# Reading a nanobody interface, one mutant at a time

The starting design is a nanobody that lies across a loop and the neighbouring helices of its target, a peptidase C58 YopT-type domain-containing protein from Actinomycetota. All structures and binding effects here are computed predictions, with no experiment behind them.

Target sequence: MASFDPARDGFGFRNPVGEVPRRTGPKMLFRPLDSFLYGNGLCFGMAAAALHSFEAGLARTPVHDLPPTPELLEFLRGYHARQLRPRVVLAAVLDWIASGGGKAGGLLARIRLPGDGDPHILNFGPAANRRFFRCLHRAHAVVPHRVDRAGGEVRLYVYDPNHPGDRGRFVSFRDGGFSYAGFRSGEGWGITPLPLSAVTG

Starting nanobody: EVQLVESGGGLVQPGGSLRLSCVGSGRLSSFNSLGWYRQAPGQEPEFLARISRSGDLYYADSVKGRFTISRDLAKSTVYLQMDYLKPEDTAVYYCNALRFSNFYDAWGQGTQVTVSS

Predicted complex (target, then binder):
């Protein structure tokens, strides 16, 4: 069984930032929610769908080959919206509380990679600190797939929907903290694993 | 579920044309994507062309301008018109159908295309 590869198992197109669904008629009342949910793209939906497709093993079509058609994007919006499901919110909040408010400590010991059974999506968002409410405007999701340990640094390699096909993206863990793409411990940011089963169940 | 059967392959001279057909045992309209791949011996499958349910067309750079995908949903058939064929196009050609909701894909058994002088 081949391991998860961002250039095969991740989508081949960049996270579509700013592509909010248009609504007309009575559904115009949902525009503020749509802007909040989709305005920064579909990173969670793309991560979850890519991981689910890999784990299901039922589709032999590499997701990297799928063009960002309107139908595919609508499907991914469906996955993206699942982050608002009560069971997903509960799973994320429970891990966030157990980790001291989204702190990186112990994350590497509890994370499950593709192929390990019920692997995690990795979420960046606010940690429990004075900056919590200032950090609510940013979140991001990636798929961790490989761990490299070297000296005082651990590199957790990820599929990042913002960087299609890039095998070199990694979360750096050093001195009990983490750093990735402008998210870092000590600046109000946290990191939380979310089991795929919470999203697909 | 759905079975796909390719036809239309064969031997053709460089610069020639072939039209491949792929007939489905059921309605192809239930699929989000219909497409064509090829595989030469010892190589990974290569994406060639795809047509969405709404009719949008997508091509790999290697075949853009030479290959044309089309479909006839009433006949449950998808087509690949291949023009200006090159020896590098020699491969087994597979059609494929993908339904997003359950990650179900159907693949044909393939049809051999050989481009040789």
């Amino acid at each position: 069984m081949a391991s998860f590869d961002p250039a095969r198992d991740g989508f081949g197109f960049r996270n579509p930032v700013g592509e909010v669904p248009r609504r007309t008629g009575p559904k115009m009342l949902f525009r503020p929610l749509d802007s909040f949910l989709y305005g920064n793209g579909l990173c969670f939906g793309m991560a979850a769908a890519a991981l689910h497709s890999f784990e299901a093993g039922l589709a032999r079509t590499p997701v990297h080959d799928l063009p960002p058609t309107p139908e595919l994007l609508e499907f991914l919006r469906g996955y993206h919206a699942r982050q608002l499901r009560p069971r997903v919110v509960l799973a994320a909040v429970l891990d966030w509380i157990a980790s001291g408010g989204g702190k990186a400590g112990g994350l590497l010991a509890r994370i499950r990679l593709p192929g390990d059974g019920d692997p995690h999506i990795l979420n960046f968002g606010p940690a429990a600190n004075r900056r919590f409410f200032r950090c609510l405007h940013r979140a991001h999701a990636v798929v961790p797939h490989r761990v490299d340990r070297a000296g005082g640094e651990v590199r957790l390699y990820v599929y990042d929907p913002n960087h299609p096909g890039d095998r070199g993206r990694f979360v750096s863990f050093r001195d009990g903290g983490f750093s990735y793409a402008g998210f870092r411990s000590g600046e109000g940011w946290g990191i939380t694993p979310l089991p795929l089963s919470a999203v697909t169940g | 579920e759905v079975q796909l059967v390719e036809s239309g392959g064969g031997l053709v001279q460089p610069g020639g044309s072939l039209r491949l057909s792929c007939v489905g045992s059921g309605r192809l309209s239930s699929f989000n994507s219909l497409g064509w791949y090829r595989q030469a011996p010892g190589q990974e499958p290569e994406f060639l062309a795809r047509i969405s349910r709404s009719g949008d067309l997508y091509y790999a750079d290697s075949v853009k301008g030479r290959f044309t995908i089309s479909r006839d949903l009433a006949k449950s058939t998808v087509y690949l018109q291949m023009d200006y064929l090159k020896p590098e196009d020699t491969a087994v050609y597979y059609c494929n159908a993908l339904r997003f909701s359950n990650f179900y894909d159907a693949w044909g058994q393939g049809t051999q295309v050989t481009v040789s002088s």

Residues are numbered sequentially along each chain, not by an antibody scheme. The nanobody's CDR3 sets Phe100 and Phe103 against the target's helices, while its Asn96 and Asp105 hydrogen-bond to the loop around target Thr61. Framework and CDR2 residues follow that loop from target Asp65 to Thr69, and binder Asn32 and Arg53 meet target Glu71. Each mutant is made from and compared with the baseline, the best design so far.

## Along the target loop

Q: Binder Tyr58, in CDR2, rests against target Pro67 and Thr69. What does Y58I do?

A: Predicted binding is much weaker, and the complex cannot be modelled reliably. With no new contacts to inspect, we can only infer that a branched side chain is a poor substitute for a flat ring against proline.

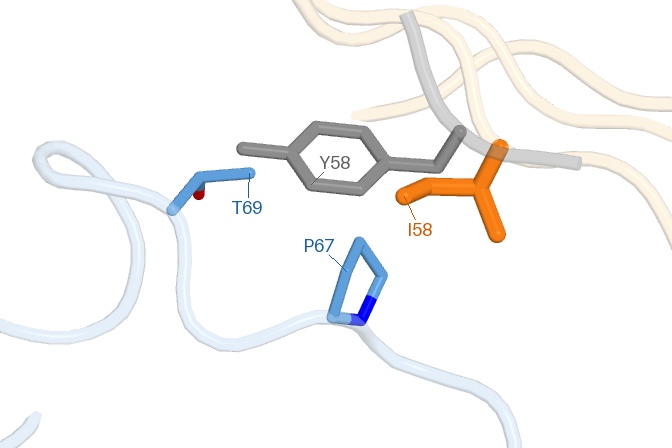
Y58I beside target Pro67 and Thr69, with the old side chain in gray, the new one in orange and target residues in blue. Throughout, dashed lines are the polar contacts of just the one model drawn; the description keeps to bonds found in a majority of the models.

Q: Leucine branches farther from the backbone than isoleucine. How does Y58L fare against the same target pair?

A: Predicted affinity decreases sharply, again with no dependable placement. Hydrophobicity alone seems insufficient here, and Tyr58 stays.

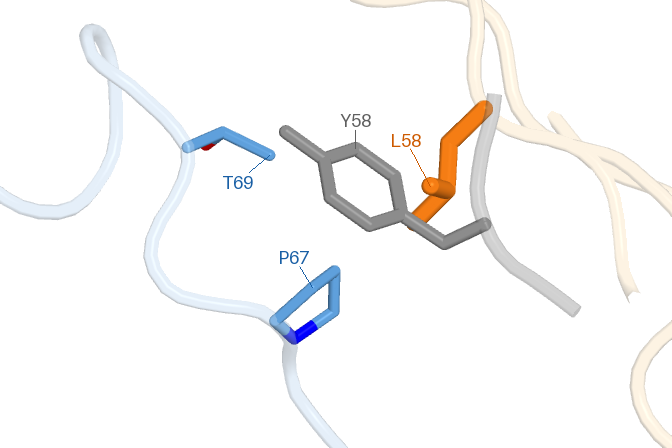
Y58L beside target Pro67 and Thr69.

Q: Binder Asp105 touches target Ala59 and hydrogen-bonds to the Thr61 side chain and the backbone of Arg60 and Thr61. What follows from D105E?

A: The mutation is predicted to be strongly deleterious, and no trustworthy pose emerges. Glutamate keeps the charge, so its extra length may be what fits this loop badly.

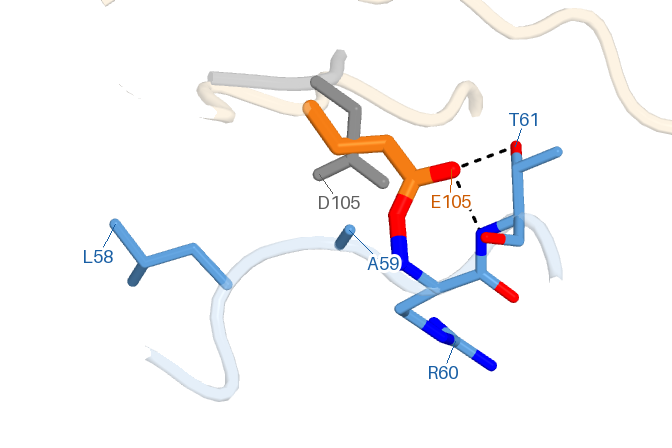
D105E beside target Leu58, Ala59, Arg60 and Thr61.

Q: Binder Ser33, in CDR1, has no consistent contact with the target. What happens with S33F?

A: Predicted binding is stronger, and S33F joins the baseline. The ring lies against target Leu66, Pro67 and Thr69, probably covering nonpolar surface that serine could not reach. Binder Arg50 trades its contact with target Leu66 for a hydrogen bond to the Asp65 backbone, and binder Phe103 loses a backbone hydrogen bond with target Ala59.

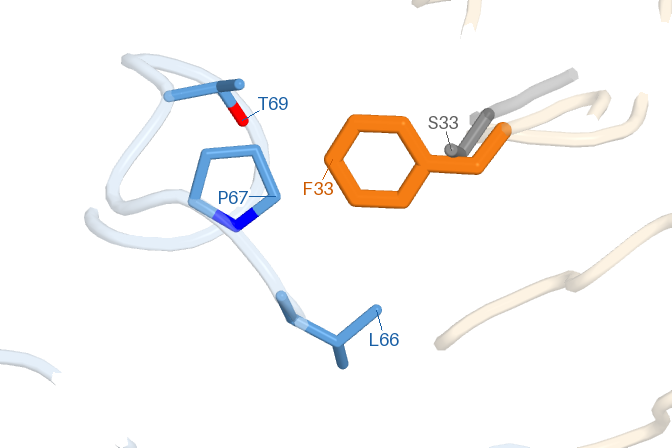
S33F beside target Leu66, Pro67 and Thr69.

Q: Besides that bond to Asp65, binder Arg50 touches target Pro67, while binder Leu98 touches target Leu66. What about R50S+L98R?

A: There is a large decrease in predicted affinity. Ser50 only grazes target Thr69, though Arg98 still meets Leu66. Binder Tyr37 loses target Pro62 and Asp65, binder Phe33 loses Leu66, and binder Ser52 gains target Glu71. Either removing Arg50's hydrogen bond or placing a charge against leucine could be responsible.

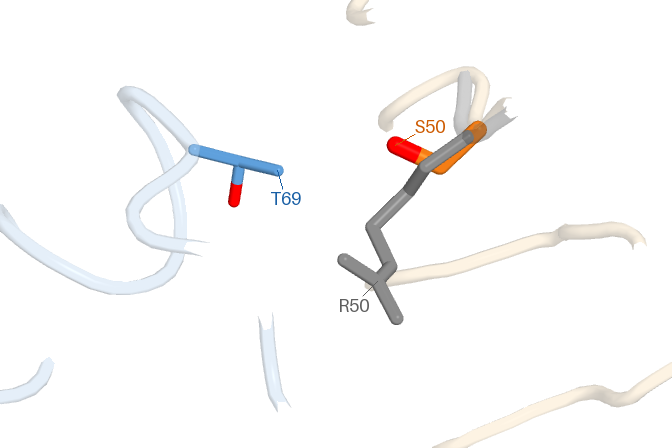
R50S near target Thr69, with the old binder laid onto the new pose.

## Between the helices and the loop

Q: Binder Phe103 sits among target Ala49, His52, Ser53, Phe75 and Tyr79. How does F103W change things?

A: It is predicted to be beneficial and is carried forward with S33F. Trp103 keeps most of those neighbours and also reaches target Phe11, Leu58 and Val63, while binder Asp105 gains contact with Leu58. The larger ring probably fills this mostly nonpolar pocket more completely.

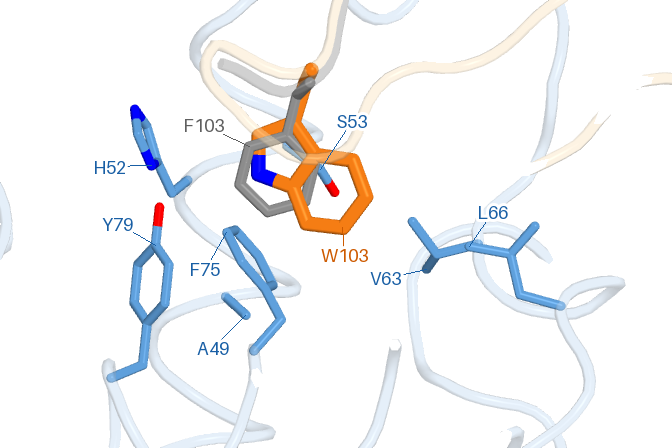
F103W among target Ala49, His52, Ser53, Val63, Leu66, Phe75 and Tyr79.

## Around target Thr61 and Glu71

Q: Binder Arg53, in CDR2, forms a salt bridge with target Glu71, and binder Asp105 still hydrogen-bonds to target Arg60 and Thr61. What does R53W+D105H do?

A: Predicted binding is far weaker. Trp53 hardly reaches Glu71, and His105 touches target Leu58 and Thr61 without the hydrogen bonds. Binder Arg50 and Asn96 lose their bonds to the loop too, and Phe33 loses target Pro67. The missing polar contacts are a likely cause, but the mutations cannot be separated.

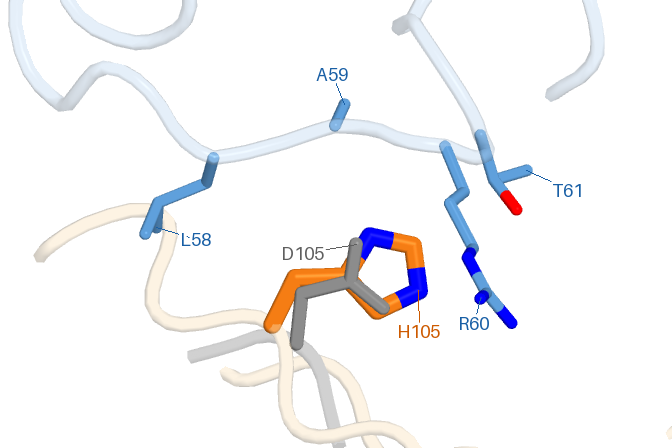
D105H beside target Leu58, Ala59, Arg60 and Thr61.

Q: D105G removes the binder side chain that touches target Leu58 and bonds to Arg60 and Thr61. What is the result?

A: Predicted affinity decreases greatly. Gly105 merely brushes Leu58, while binder Arg50 gains contact with target Pro67. In this sequence, apparently, nothing makes up for the lost hydrogen bonds.

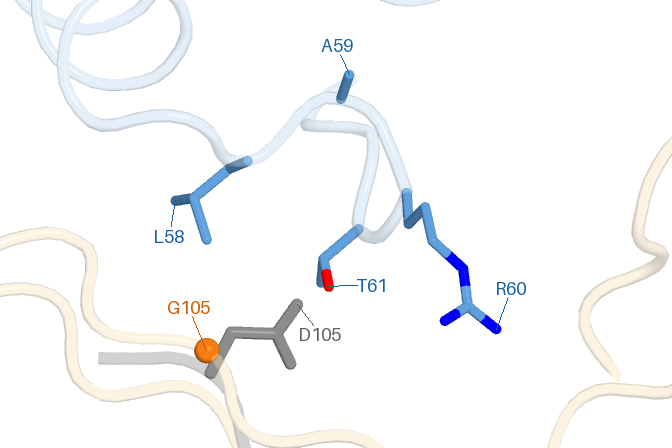
D105G beside target Leu58, Ala59, Arg60 and Thr61.

Q: R53S+Y58H alters the binder's salt bridge to target Glu71 and its ring against Pro67 and Thr69. How does it fare?

A: The pair is predicted to be deleterious. Ser53 hydrogen-bonds to Glu71 through both backbone and side chain, and His58 keeps Pro67 but loses Thr69. Neutral hydrogen bonds may not replace a charge pair, or the smaller ring may cover too little.

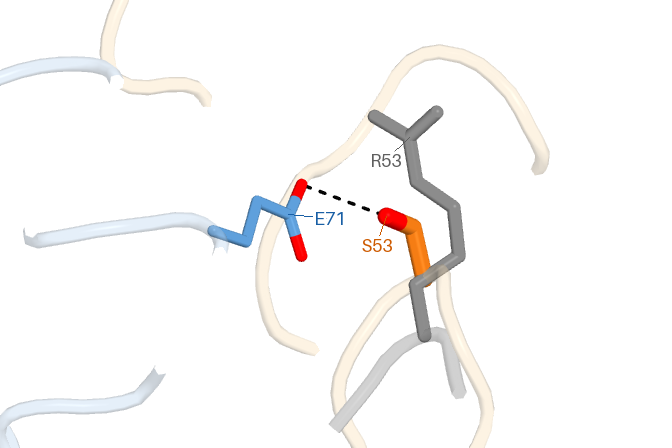
R53S beside target Glu71.

Q: In CDR1, Asn32 touches and hydrogen-bonds to target Glu71, and Phe33 covers target Leu66, Pro67 and Thr69. What comes of N32Y+F33D?

A: Predicted binding is much weaker. Neither new residue keeps a stable contact, and the binder loses Arg53's salt bridge and Arg50's hydrogen bond. Binder Ser54 now bonds to Glu71, but binder Asp56 brings a like charge close to it. Lost nonpolar cover and repulsion plausibly both contribute.

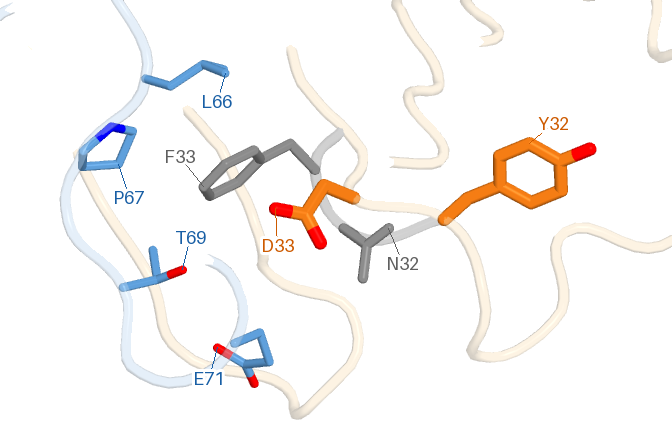
N32Y+F33D near target Leu66, Pro67, Thr69 and Glu71.

Q: R53V changes only the binder arginine paired with target Glu71. What happens?

A: Predicted affinity decreases. Val53 scarcely meets Glu71, binder Arg50 loses its bond to target Asp65, and Trp103 loses target Ala49. This single mutation suggests that the salt bridge contributes, perhaps also by steadying other contacts.

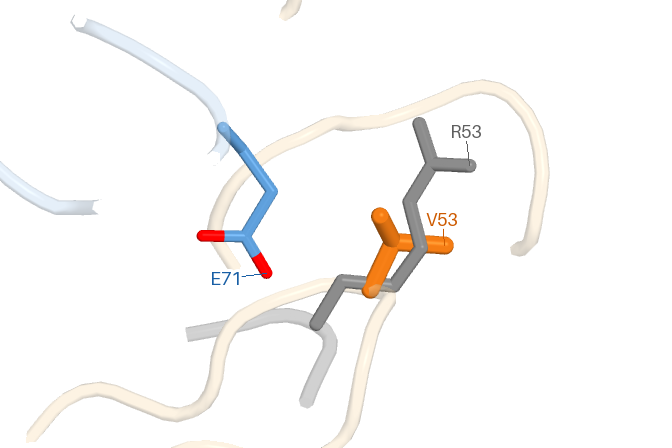
R53V beside target Glu71.

Q: In CDR3, Ser101 just grazes target Phe75, while Asp105 bonds to target Arg60 and Thr61. What does S101K+D105G do?

A: Predicted affinity increases, and both mutations enter the baseline. Lys101 still only grazes Phe75, and Gly105 brushes target Ala59 and Thr61. Binder Phe47, Arg50 and Leu98 gain contact with target Asp65, Leu66 and Thr61 respectively, while binder Trp107 stops resting against Arg60.

D105G alone is predicted to be strongly deleterious on the same baseline, so Lys101 makes the difference when Gly105 is present. Its own contacts do not explain why, and S101K alone is untested.

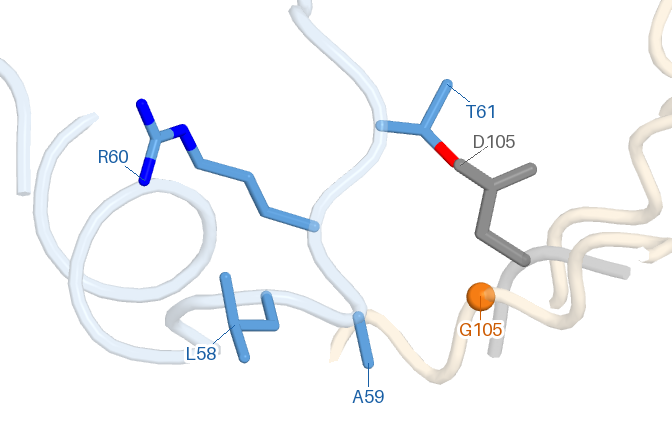
D105G, from S101K+D105G, beside target Leu58, Ala59, Arg60 and Thr61.

## From the loop to the Glu71 helix

Q: Binder Tyr58 still lies against target Pro67 and Thr69. What if Y58F removes its hydroxyl?

A: The mutation is predicted to be neutral, so the baseline keeps tyrosine. Phe58 holds the same contacts, although binder Trp103 loses a hydrogen bond to target Tyr79. Taken with the other substitutions here, this points to the six-membered aromatic ring as the useful part.

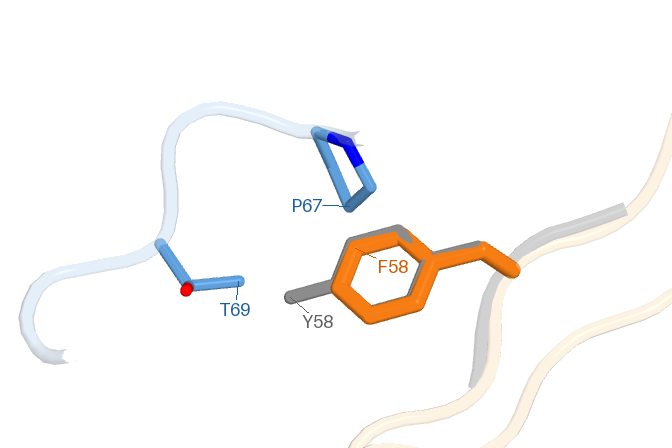
Y58F beside target Pro67 and Thr69.

Q: Binder Arg53 pairs with target Glu71, and binder Leu98 touches target Thr61 and Leu66. How does R53K+L98W fare?

A: Predicted binding is far weaker. Lys53 keeps the charge but makes no lasting contact. Trp98 adds target Val63, yet binder Asn32, Phe47 and Arg50 lose close contact with target Glu71, Asp65 and Leu66 respectively. The bulky ring may displace the binder, lysine may pair less well, or both.

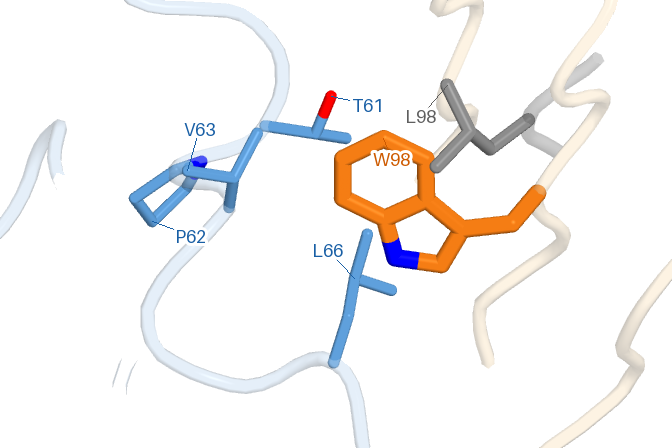
L98W among target Thr61, Pro62, Val63 and Leu66.

Q: Binder Asn32 and Arg53 hold target Glu71 by a hydrogen bond and a salt bridge. What follows from N32T+R53I?

A: This mutant is predicted to be strongly deleterious. Both new side chains only skim Glu71, probably leaving its charge without good partners. Elsewhere, binder Tyr37 gains target Pro62, and Trp103 swaps its hydrogen bond to target Tyr79 for one to the Ala49 backbone.

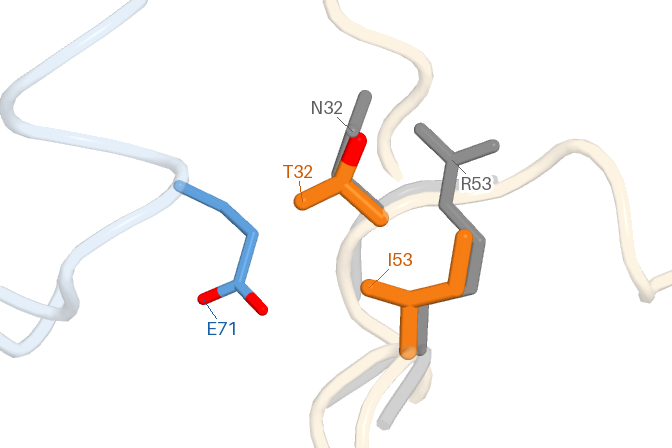
N32T+R53I beside target Glu71.

## The whole interface

The best design is S33F+S101K+F103W+D105G, whose predicted binding is much stronger than that of the starting nanobody.

Final sequence: EVQLVESGGGLVQPGGSLRLSCVGSGRLSSFNFLGWYRQAPGQEPEFLARISRSGDLYYADSVKGRFTISRDLAKSTVYLQMDYLKPEDTAVYYCNALRFKNWYGAWGQGTQVTVSS

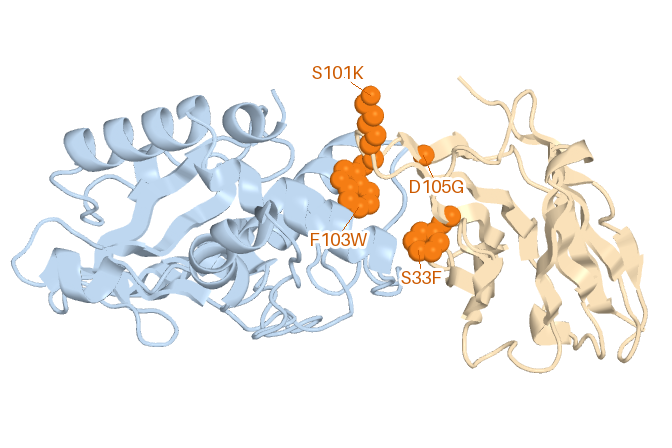
The final complex, with the target in pale blue, the binder in pale orange and the side chains that differ from the start as orange spheres.

The predictions favor aromatic binder residues on this target's nonpolar patches: Trp103 in the pocket beside target His52 and Phe75, Phe33 over target Leu66 and Pro67, and tyrosine or phenylalanine at binder position 58. Binder Phe100 also lies against the target's Glu71 helix, though no mutant tests it.

They also favor keeping binder Asn32 and Arg53 as polar partners for target Glu71, with binder Arg50, Asn96 and Leu98 along the loop. Of these, only Arg53 is tested alone.

They disfavor aliphatic residues at binder position 58, glutamate at 105 and every tested replacement of Arg53. Mutants with a charge at 33, or with arginine or tryptophan at 98, also fare poorly, though each carries a second mutation. At binder position 105, the predictions favor keeping the hydrogen-bonding aspartate unless glycine comes together with Lys101.